Designing a minibinder for a Runella VOC family protein

A tryptophan sits beside a phenylalanine on a loop of our target, a VOC family protein from Runella. Its broad indole ring offers both a nonpolar surface and a hydrogen bond donor. Nearby strands and loops complete the site.

Target sequence: MIQLTPYLNFEGNCREAMLYYQQCLGGELRLQPVAESPMSAQMPAEVGNQILHAVLEKEGKILLLASDMLGNKRVGGNSITLSIYFQQLNETQVAFEKLAQNGVVTQPLHQTFWGATLGMLTDKFGNHWIFHFSKHPNS

The starting design is a helical minibinder of 63 residues: MSIKERIRANPDPSEEYLESLLEEMVREGEEEFYMISVMKLIQDLFPEKTKNIVKRQIEKNKQ

Co-folded model of the target and the binder:
Amino acid sequence: MIQLTPYLNFEGNCREAMLYYQQCLGGELRLQPVAESPMSAQMPAEVGNQILHAVLEKEGKILLLASDMLGNKRVGGNSITLSIYFQQLNETQVAFEKLAQNGVVTQPLHQTFWGATLGMLTDKFGNHWIFHFSKHPNS
Amino acid sequence: MSIKERIRANPDPSEEYLESLLEEMVREGEEEFYMISVMKLIQDLFPEKTKNIVKRQIEKNKQ
Repeated sequence: MIQLTPYLNFEGNCREAMLYYQQCLGGELRLQPVAESPMSAQMPAEVGNQILHAVLEKEGKILLLASDMLGNKRVGGNSITLSIYFQQLNETQVAFEKLAQNGVVTQPLHQTFWGATLGMLTDKFGNHWIFHFSKHPNS
Repeated sequence: MSIKERIRANPDPSEEYLESLLEEMVREGEEEFYMISVMKLIQDLFPEKTKNIVKRQIEKNKQ
């Protein structure tokens, strides 16, 4: 079985972003700062609080991986949109509302012509999302 | 021509035309992933027209 997982890059704010994603999506978050890793002896002290590795896991699956770029530049773009599928309508609505805070709602959450729930946003960290829920997922 | 090809072939479609294509893809029983991708395509190409279409859909569903 092949499994694909988004790995998000941040420029010093990975902790803030991953705590925020945990608040929005739920799940268990594990963070490893540089200062609490074997790499700390080889790195400048000023990057000690930056995140070497972060994992957001929910319902036995890894949703997101992330790290800080440790002094390297991050370049945002539009070539990737993360598509997230929910099992419950209420979960979809709550997560969309939370993730949209201080971001841009590009397509409000709405019931589509075929009865699904769909929405699109760019979050406050510049990451792009499609949210959807359907009562009758494809077999 | 696919729904996506017809959308790309019209550089300035009316909102009514776009809505007719959305209704057509539902009538034809297109797969949900394809229908979501059409919604993204019109959002990318015609953001103001798509905003109006979505607003009307939201208003319709309040009844």

All structures and outcomes here come from computer prediction, and none has been measured in an experiment.

At the start, binder helix 2 lies against the target's aromatic pair, F113 and W114. Helix 3 reaches from W114 across target L118, M120, I130 and H132, while helix 4 follows the target from Q107 to F113. Each variant is made from the current lead and compared with it, beginning with this design.

Suppose E15D, E31S and M35R were present. Would the design be a poorer binder in the model?

Prediction: No, a better one, and it becomes the current lead. Binder position 35, on helix 3, rests against target W114 as either methionine or arginine. Arginine's flat, charged tip can pair well with an indole, which may help. Position 15 on helix 2 and position 31 in a loop have no stable target contact before or after. The gain comes despite lost contacts, including binder E32's hydrogen bond to target S134, and no single mutation can take the credit.

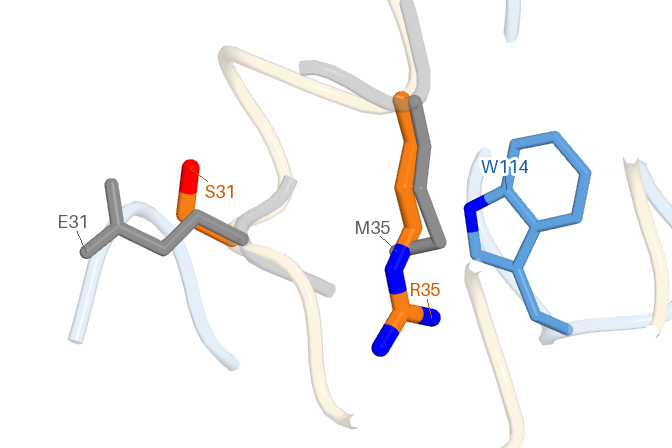
M35R and E31S with target W114, showing old side chains in gray, new ones in orange and the target's residue in blue. Throughout, dashed lines are the polar contacts of just the one model drawn; the discussion ignores those that don't recur across predictions.

Do R35N, K40D and N61Q give the target a stronger predicted partner than the current lead?

Prediction: No, a far weaker one, with no reliable placement on the target. In the lead, binder R35 meets target W114, K40 lies across target T81, M120 and I130, and N61 on helix 4 hydrogen bonds to the target's Q111 backbone. The shorter side chains at 35 and 40 may fail to cover those surfaces.

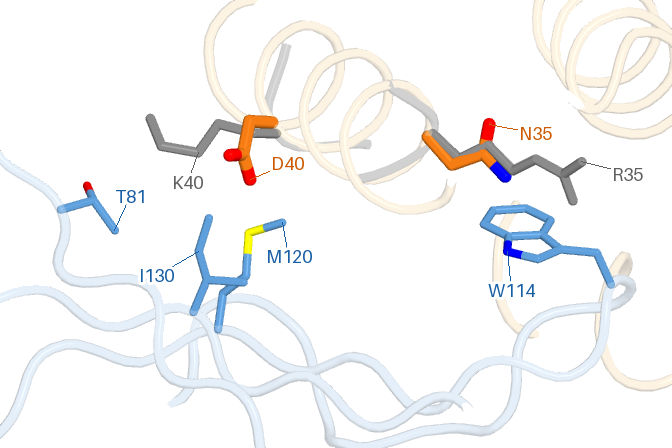
K40D and R35N laid onto the earlier pose, with target T81, W114, M120 and I130.

Would the variant with E32A, K40L and Q57F be expected to bind more weakly than the current lead, or more strongly?

Prediction: Much more weakly, most likely. Its pose is uncertain, so only the old contacts can guide us. Alanine cannot keep the hydrogen bonds from binder E32, on helix 3, to target W114 and H132. Leucine lacks K40's reach and charge, and phenylalanine adds bulk where Q57, on helix 4, meets target H110.

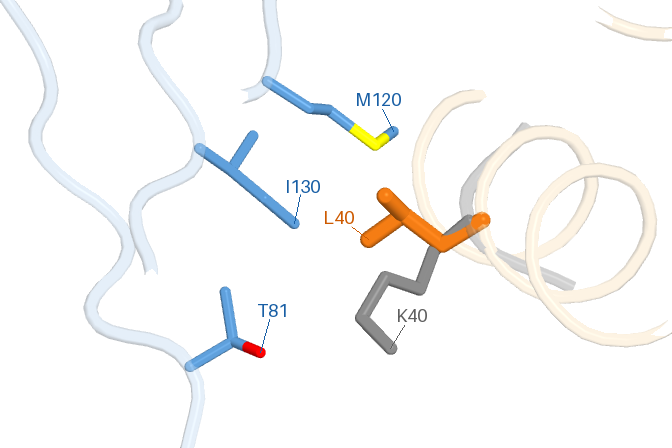
K40L laid onto the earlier pose, with target T81, M120 and I130.

Suppose helix 4 carried V54I and I58K. Would predicted binding suffer?

Prediction: Yes, this is a poorer binder. Binder I54 keeps valine's contacts with target Q107 and H110 but loses P108, and K58 gives up isoleucine's hold on P108 and H110. Binder T50 now reaches Q107, but that apparently does not repay the lost nonpolar cover over the proline.

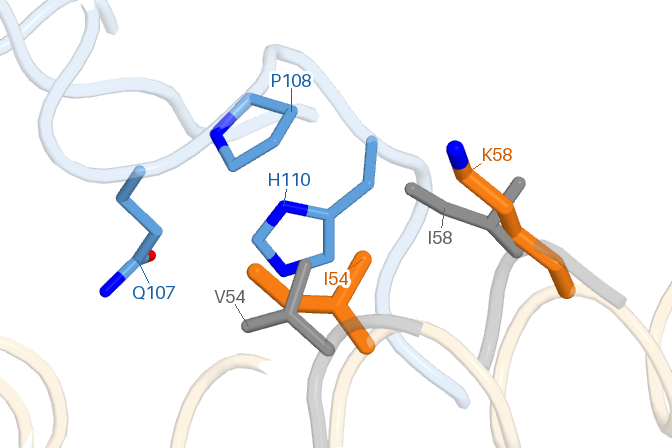
V54I and I58K with target Q107, P108 and H110.

Could you check whether E28K, R35Q and E48G give the target a stronger modelled partner?

Prediction: No, a weaker one. Binder positions 28 (helix 2) and 48 (helix 4) make no steady target contact either way. Q35 stays against target W114 and hydrogen bonds to it, while binder E32 trades its bond to W114 for one to S134, and binder I36 leaves target L118. A new hydrogen bond may simply displace an existing one.

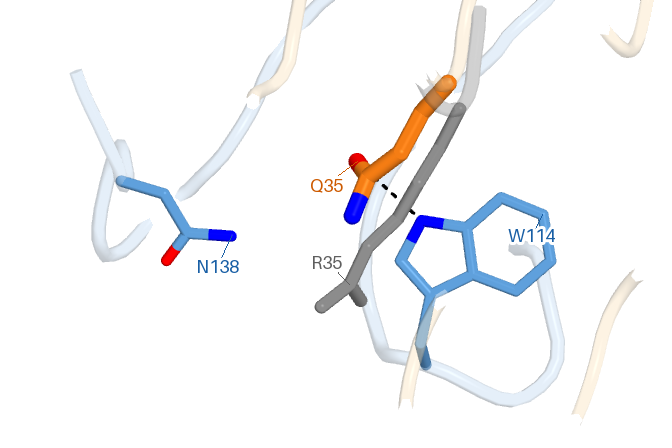
R35Q with target W114 and N138.

Would E23S, K40I and Q57K weaken computed binding, or strengthen it?

Prediction: Weaken it greatly, most likely. On helix 2, serine loses E23's contact with target F113. Binder I40 keeps target M120 and I130 but misses T81, and position 57 moves from target H110 to T112 and F113. Despite gains elsewhere, binder Q43 and N61 lose their hydrogen bonds to the target backbone, suggesting a disturbance that spreads beyond the mutations.

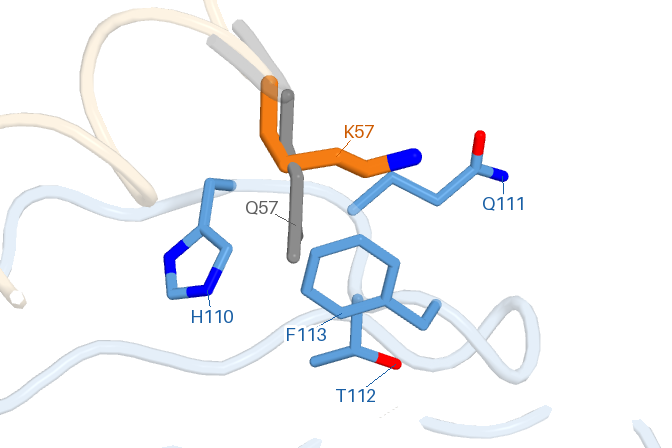
Q57K with target H110, Q111, T112 and F113.

With L22V, E32K and R35V in place, would the model show a poorer binder?

Prediction: Yes, a far poorer one. Reversing the charge at binder position 32 replaces hydrogen bonds to target W114 and H132 with a contact to P137. V22, on helix 2, keeps target F113 and adds W114, and V35 still meets W114. However, binder M25 and M39 both lose that ring, so it may be less snugly enclosed.

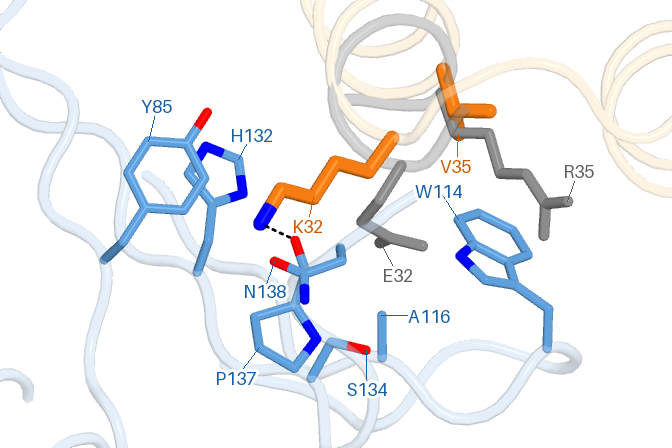
E32K and R35V with target residues including W114, H132 and P137.

Do L22Y and I36Y make a stronger predicted partner than the current lead?

Prediction: No, a much weaker one, which cannot be placed with confidence. In the lead, binder L22 sits against target F113, and I36 on helix 3 fits against target L118, I130 and H132. Tyrosine's larger ring and polar tip may be hard to accommodate at either spot.

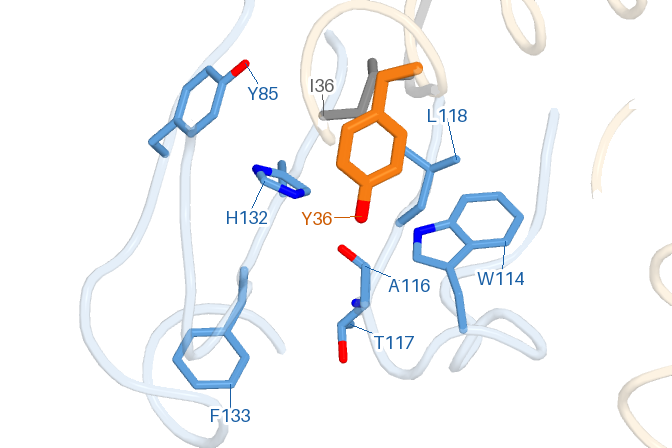
I36Y laid onto the earlier pose, with target residues including Y85, W114, L118 and H132.

Would you expect the variant with M25V, Q57N and N61S to bind more weakly or more strongly?

Prediction: Far more weakly, most likely. Each side chain gets shorter, and lost reach is a plausible cause. On helix 2, V25 loses methionine's contact with target W114, as does the unchanged binder M39. N57 only grazes target H110 and its neighbours, and S61 skims Q111 without asparagine's hydrogen bond to its backbone.

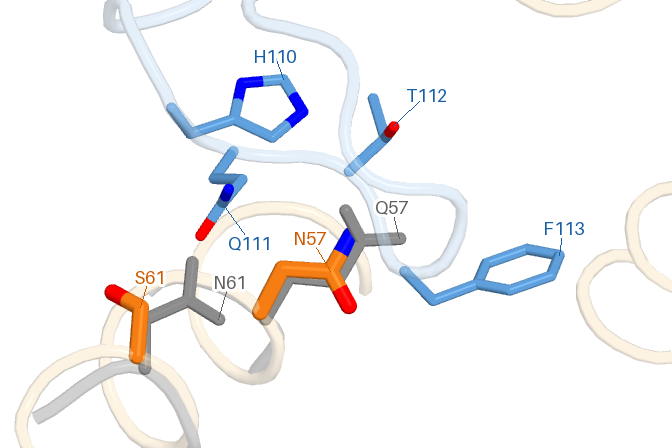
Q57N and N61S with target H110, Q111, T112 and F113.

Suppose E32D, F33N and E48G were present. Would the predicted binder be poorer?

Prediction: No, a better one, and all three pass into the current lead. Binder D32 gives up glutamate's hydrogen bonds to target W114 and H132, but stays against H132 and bonds to the N138 backbone through both its side chain and its own backbone. Next door, F33 only brushed N138, whereas N33 hydrogen bonds to target Y85. G48 stays clear of the target, while binder T50 gains Q107 and I36 loses L118. Short polar residues seem to suit this edge of the site, though their separate effects are unknown.

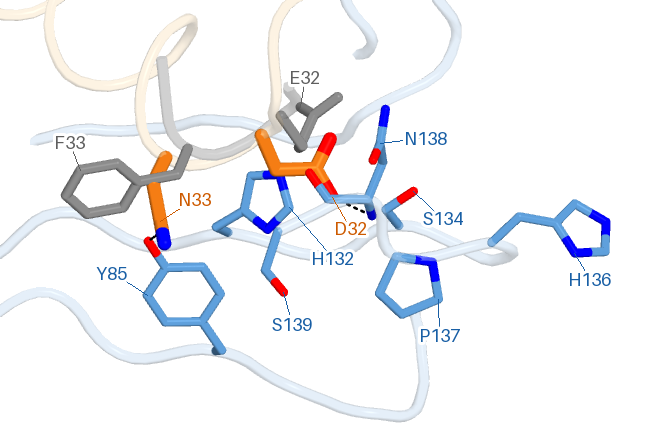
E32D and F33N with target residues including Y85, H132 and N138.

Do K40M and N61Q give the target a stronger computed partner than this new lead?

Prediction: No, a far weaker one. Binder Q61 preserves the hydrogen bond to the target's Q111 backbone. M40, however, keeps target I130 while losing T81 and M120, and nearby binder Q43 loses M120 and its bond to Q107. The contacts point toward the missing lysine, although N61Q may contribute.

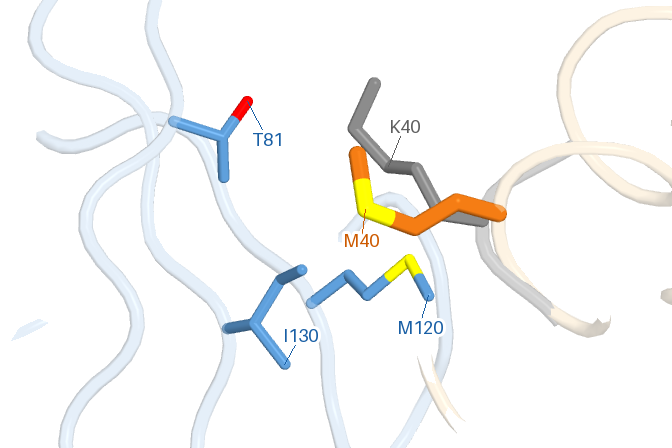
K40M with target T81, M120 and I130.

Would L22V, E30P and N61Q make modelled binding weaker, or stronger?

Prediction: Much weaker, most likely, and no trustworthy pose emerges. In the lead, binder L22 meets target F113, loop residue E30 lightly touches target N138, and N61 bonds to the target's Q111 backbone. Proline might distort the loop leading into helix 3, but there are no new contacts to confirm this.

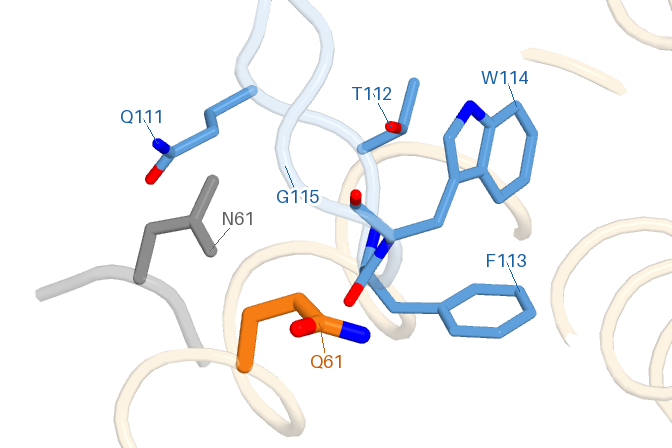
N61Q laid onto the earlier pose, with target Q111 through G115.

Suppose the lead carried K4P and E28K. Would it be expected to bind less well?

Prediction: No, it should bind better, and this variant becomes the current lead. Neither binder position 4, on helix 1, nor 28 makes a lasting target contact before or after. The backbone of binder E30 gains a hydrogen bond to target N138, but the contacts otherwise leave the gain unexplained. E28K and E48G have now each appeared in an improved variant, casting suspicion on their earlier companion, R35Q.

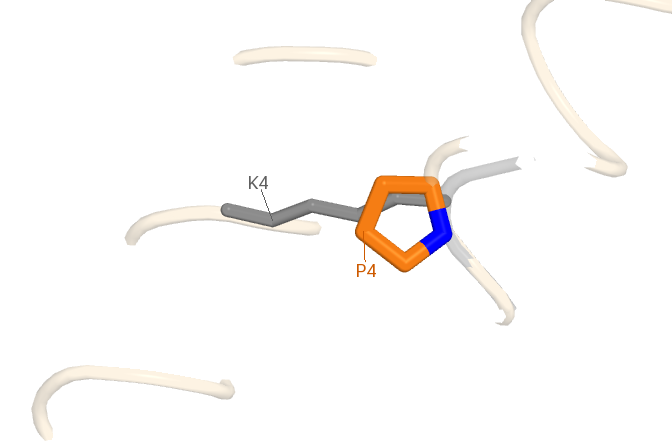
K4P, with no target residue close enough to be drawn.

Could you check whether V26Y, D32N and Q57Y yield a stronger predicted partner?

Prediction: No, a far weaker one, whose position on the target is unresolved. In the lead, binder V26 on helix 2 nestles against target F113 and W114, and Q57 now lies on target T112 and F113, so tyrosines could crowd this loop. D32N also removes the charge from a side chain that bonds to the target's N138 backbone.

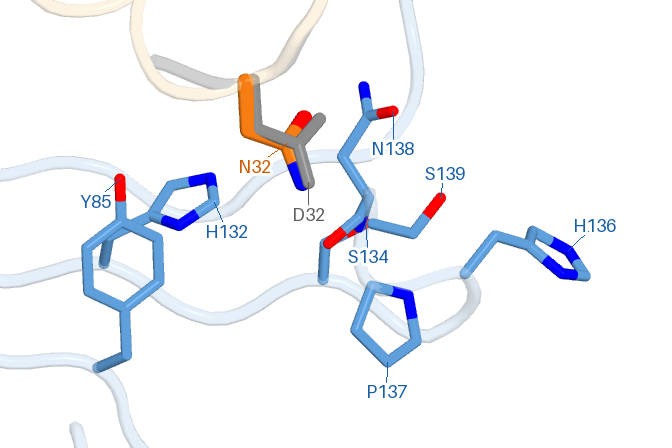
D32N with target residues including H132, P137 and N138.

Would the variant with M39N, T50E and Q57L bind more weakly in the model, or more strongly?

Prediction: Far more weakly, most likely. Binder N39 (helix 3) and E50 (helix 4) both hydrogen bond to target Q107, which T50 simply rested against. Yet N39 loses methionine's contact with W114 while keeping L118, and L57 keeps target F113 but drops T112. Binder E30's bond to N138 also disappears. The added polar bonds seem a poor exchange for the lost fit.

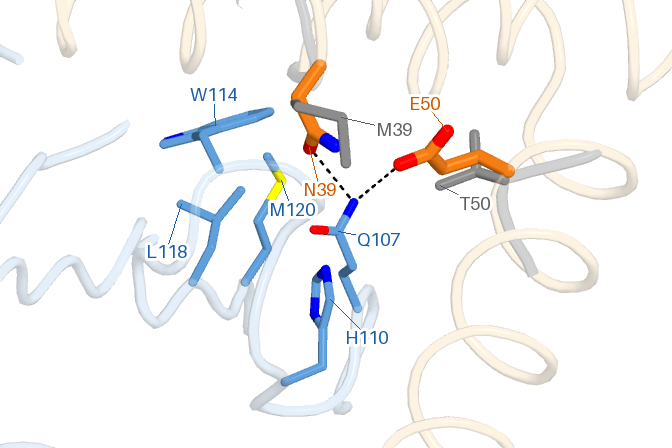
M39N and T50E with target Q107, H110, W114, L118 and M120.

If L22V, S31V and Q43R were present, would computed binding be poorer?

Prediction: Yes, much poorer, with no dependable pose. In the lead, binder Q43 on helix 3 lies against target M120 and hydrogen bonds to Q107 and the T106 backbone. Glutamine's amide both donates and accepts, an arrangement that the longer, donor-only arginine may not reproduce. The other mutations could also upset L22's contact with target F113 and S31's with target S139.

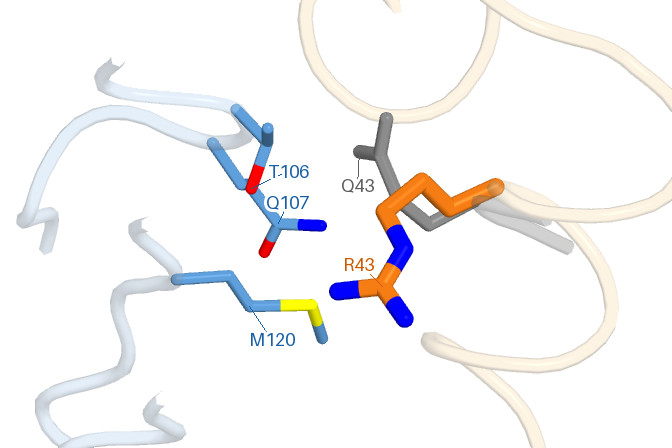
Q43R laid onto the earlier pose, with target T106, Q107 and M120.

Do D32S and Q57I offer the target a stronger modelled partner than the current lead?

Prediction: No, a much weaker one. Binder S32 loses aspartate's bonds to target N138 and only skims the nearby surface, while binder E30 and S31 let go of N138 and S139. I57 shifts from target T112 and F113 to H110. Aspartate may therefore help hold the adjoining binder loop in place.

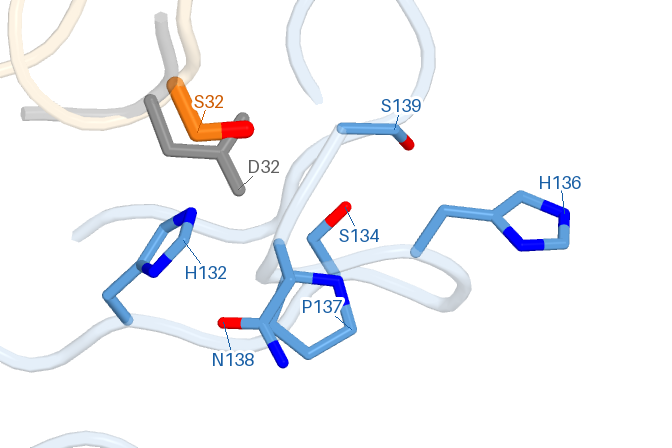
D32S with target residues including H132, N138 and S139.

Would E23D, M39R and Q57K leave predicted binding weaker, or stronger?

Prediction: Far weaker, most likely, and the complex is too uncertain to read. In the lead, binder E23 and Q57 both touch target F113, and M39 covers target W114 and L118. Burying arginine's charge on that nonpolar patch could be costly, and the shorter aspartate might not reach F113.

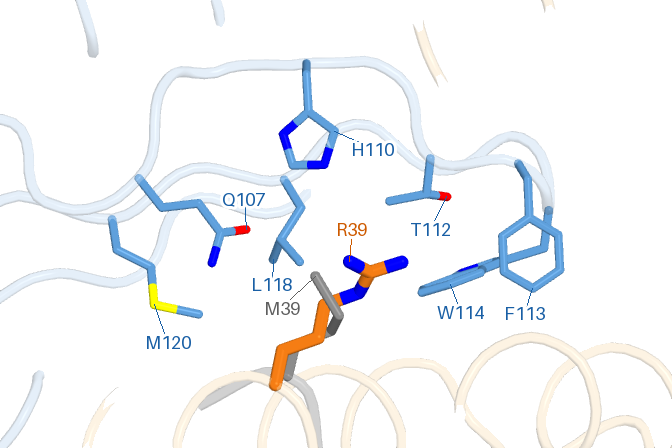
M39R laid onto the earlier pose, with target residues including F113, W114 and L118.

The best design overall carries K4P, E15D, E28K, E31S, E32D, F33N, M35R and E48G. It is predicted to bind far better than the start, with a confidently modelled interface.

Final sequence: MSIPERIRANPDPSDEYLESLLEEMVRKGESDNYRISVMKLIQDLFPGKTKNIVKRQIEKNKQ

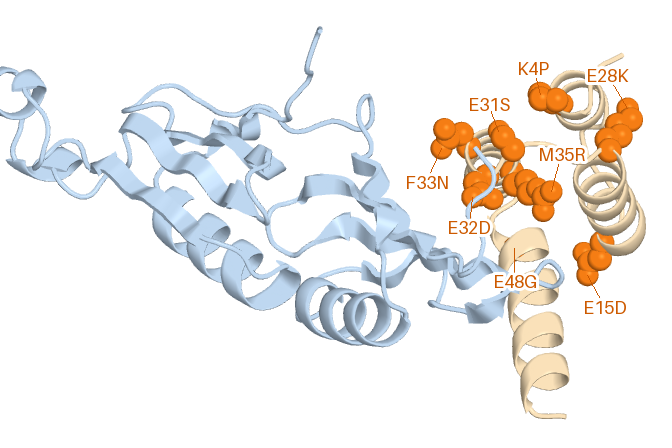
The whole final complex, with the target in pale blue, the binder in pale orange and side chains that differ from the start as orange spheres.

Because mutations always come in groups here, preferences at single positions are inferences. The predictions favor a binder that surrounds target F113 and W114 with nonpolar L22, M25, V26 and M39, supported by the long side chains of E23, R35 and Q57. Across the target's strands, they favor branched, nonpolar I36, a lysine at 40 spanning T81, M120 and I130, and a glutamine at 43 bonding to T106 and Q107.

At the edges, they favor short, polar binder D32 and N33 for hydrogen bonds to target N138 and Y85, nonpolar V54 and I58 near target P108 and H110, and N61 for the target's Q111 backbone. They argue against replacing binder L22, K40 or Q57, forcing tyrosines into the central interface, shortening the side chains around target W114, or giving up nonpolar contact there for an extra hydrogen bond.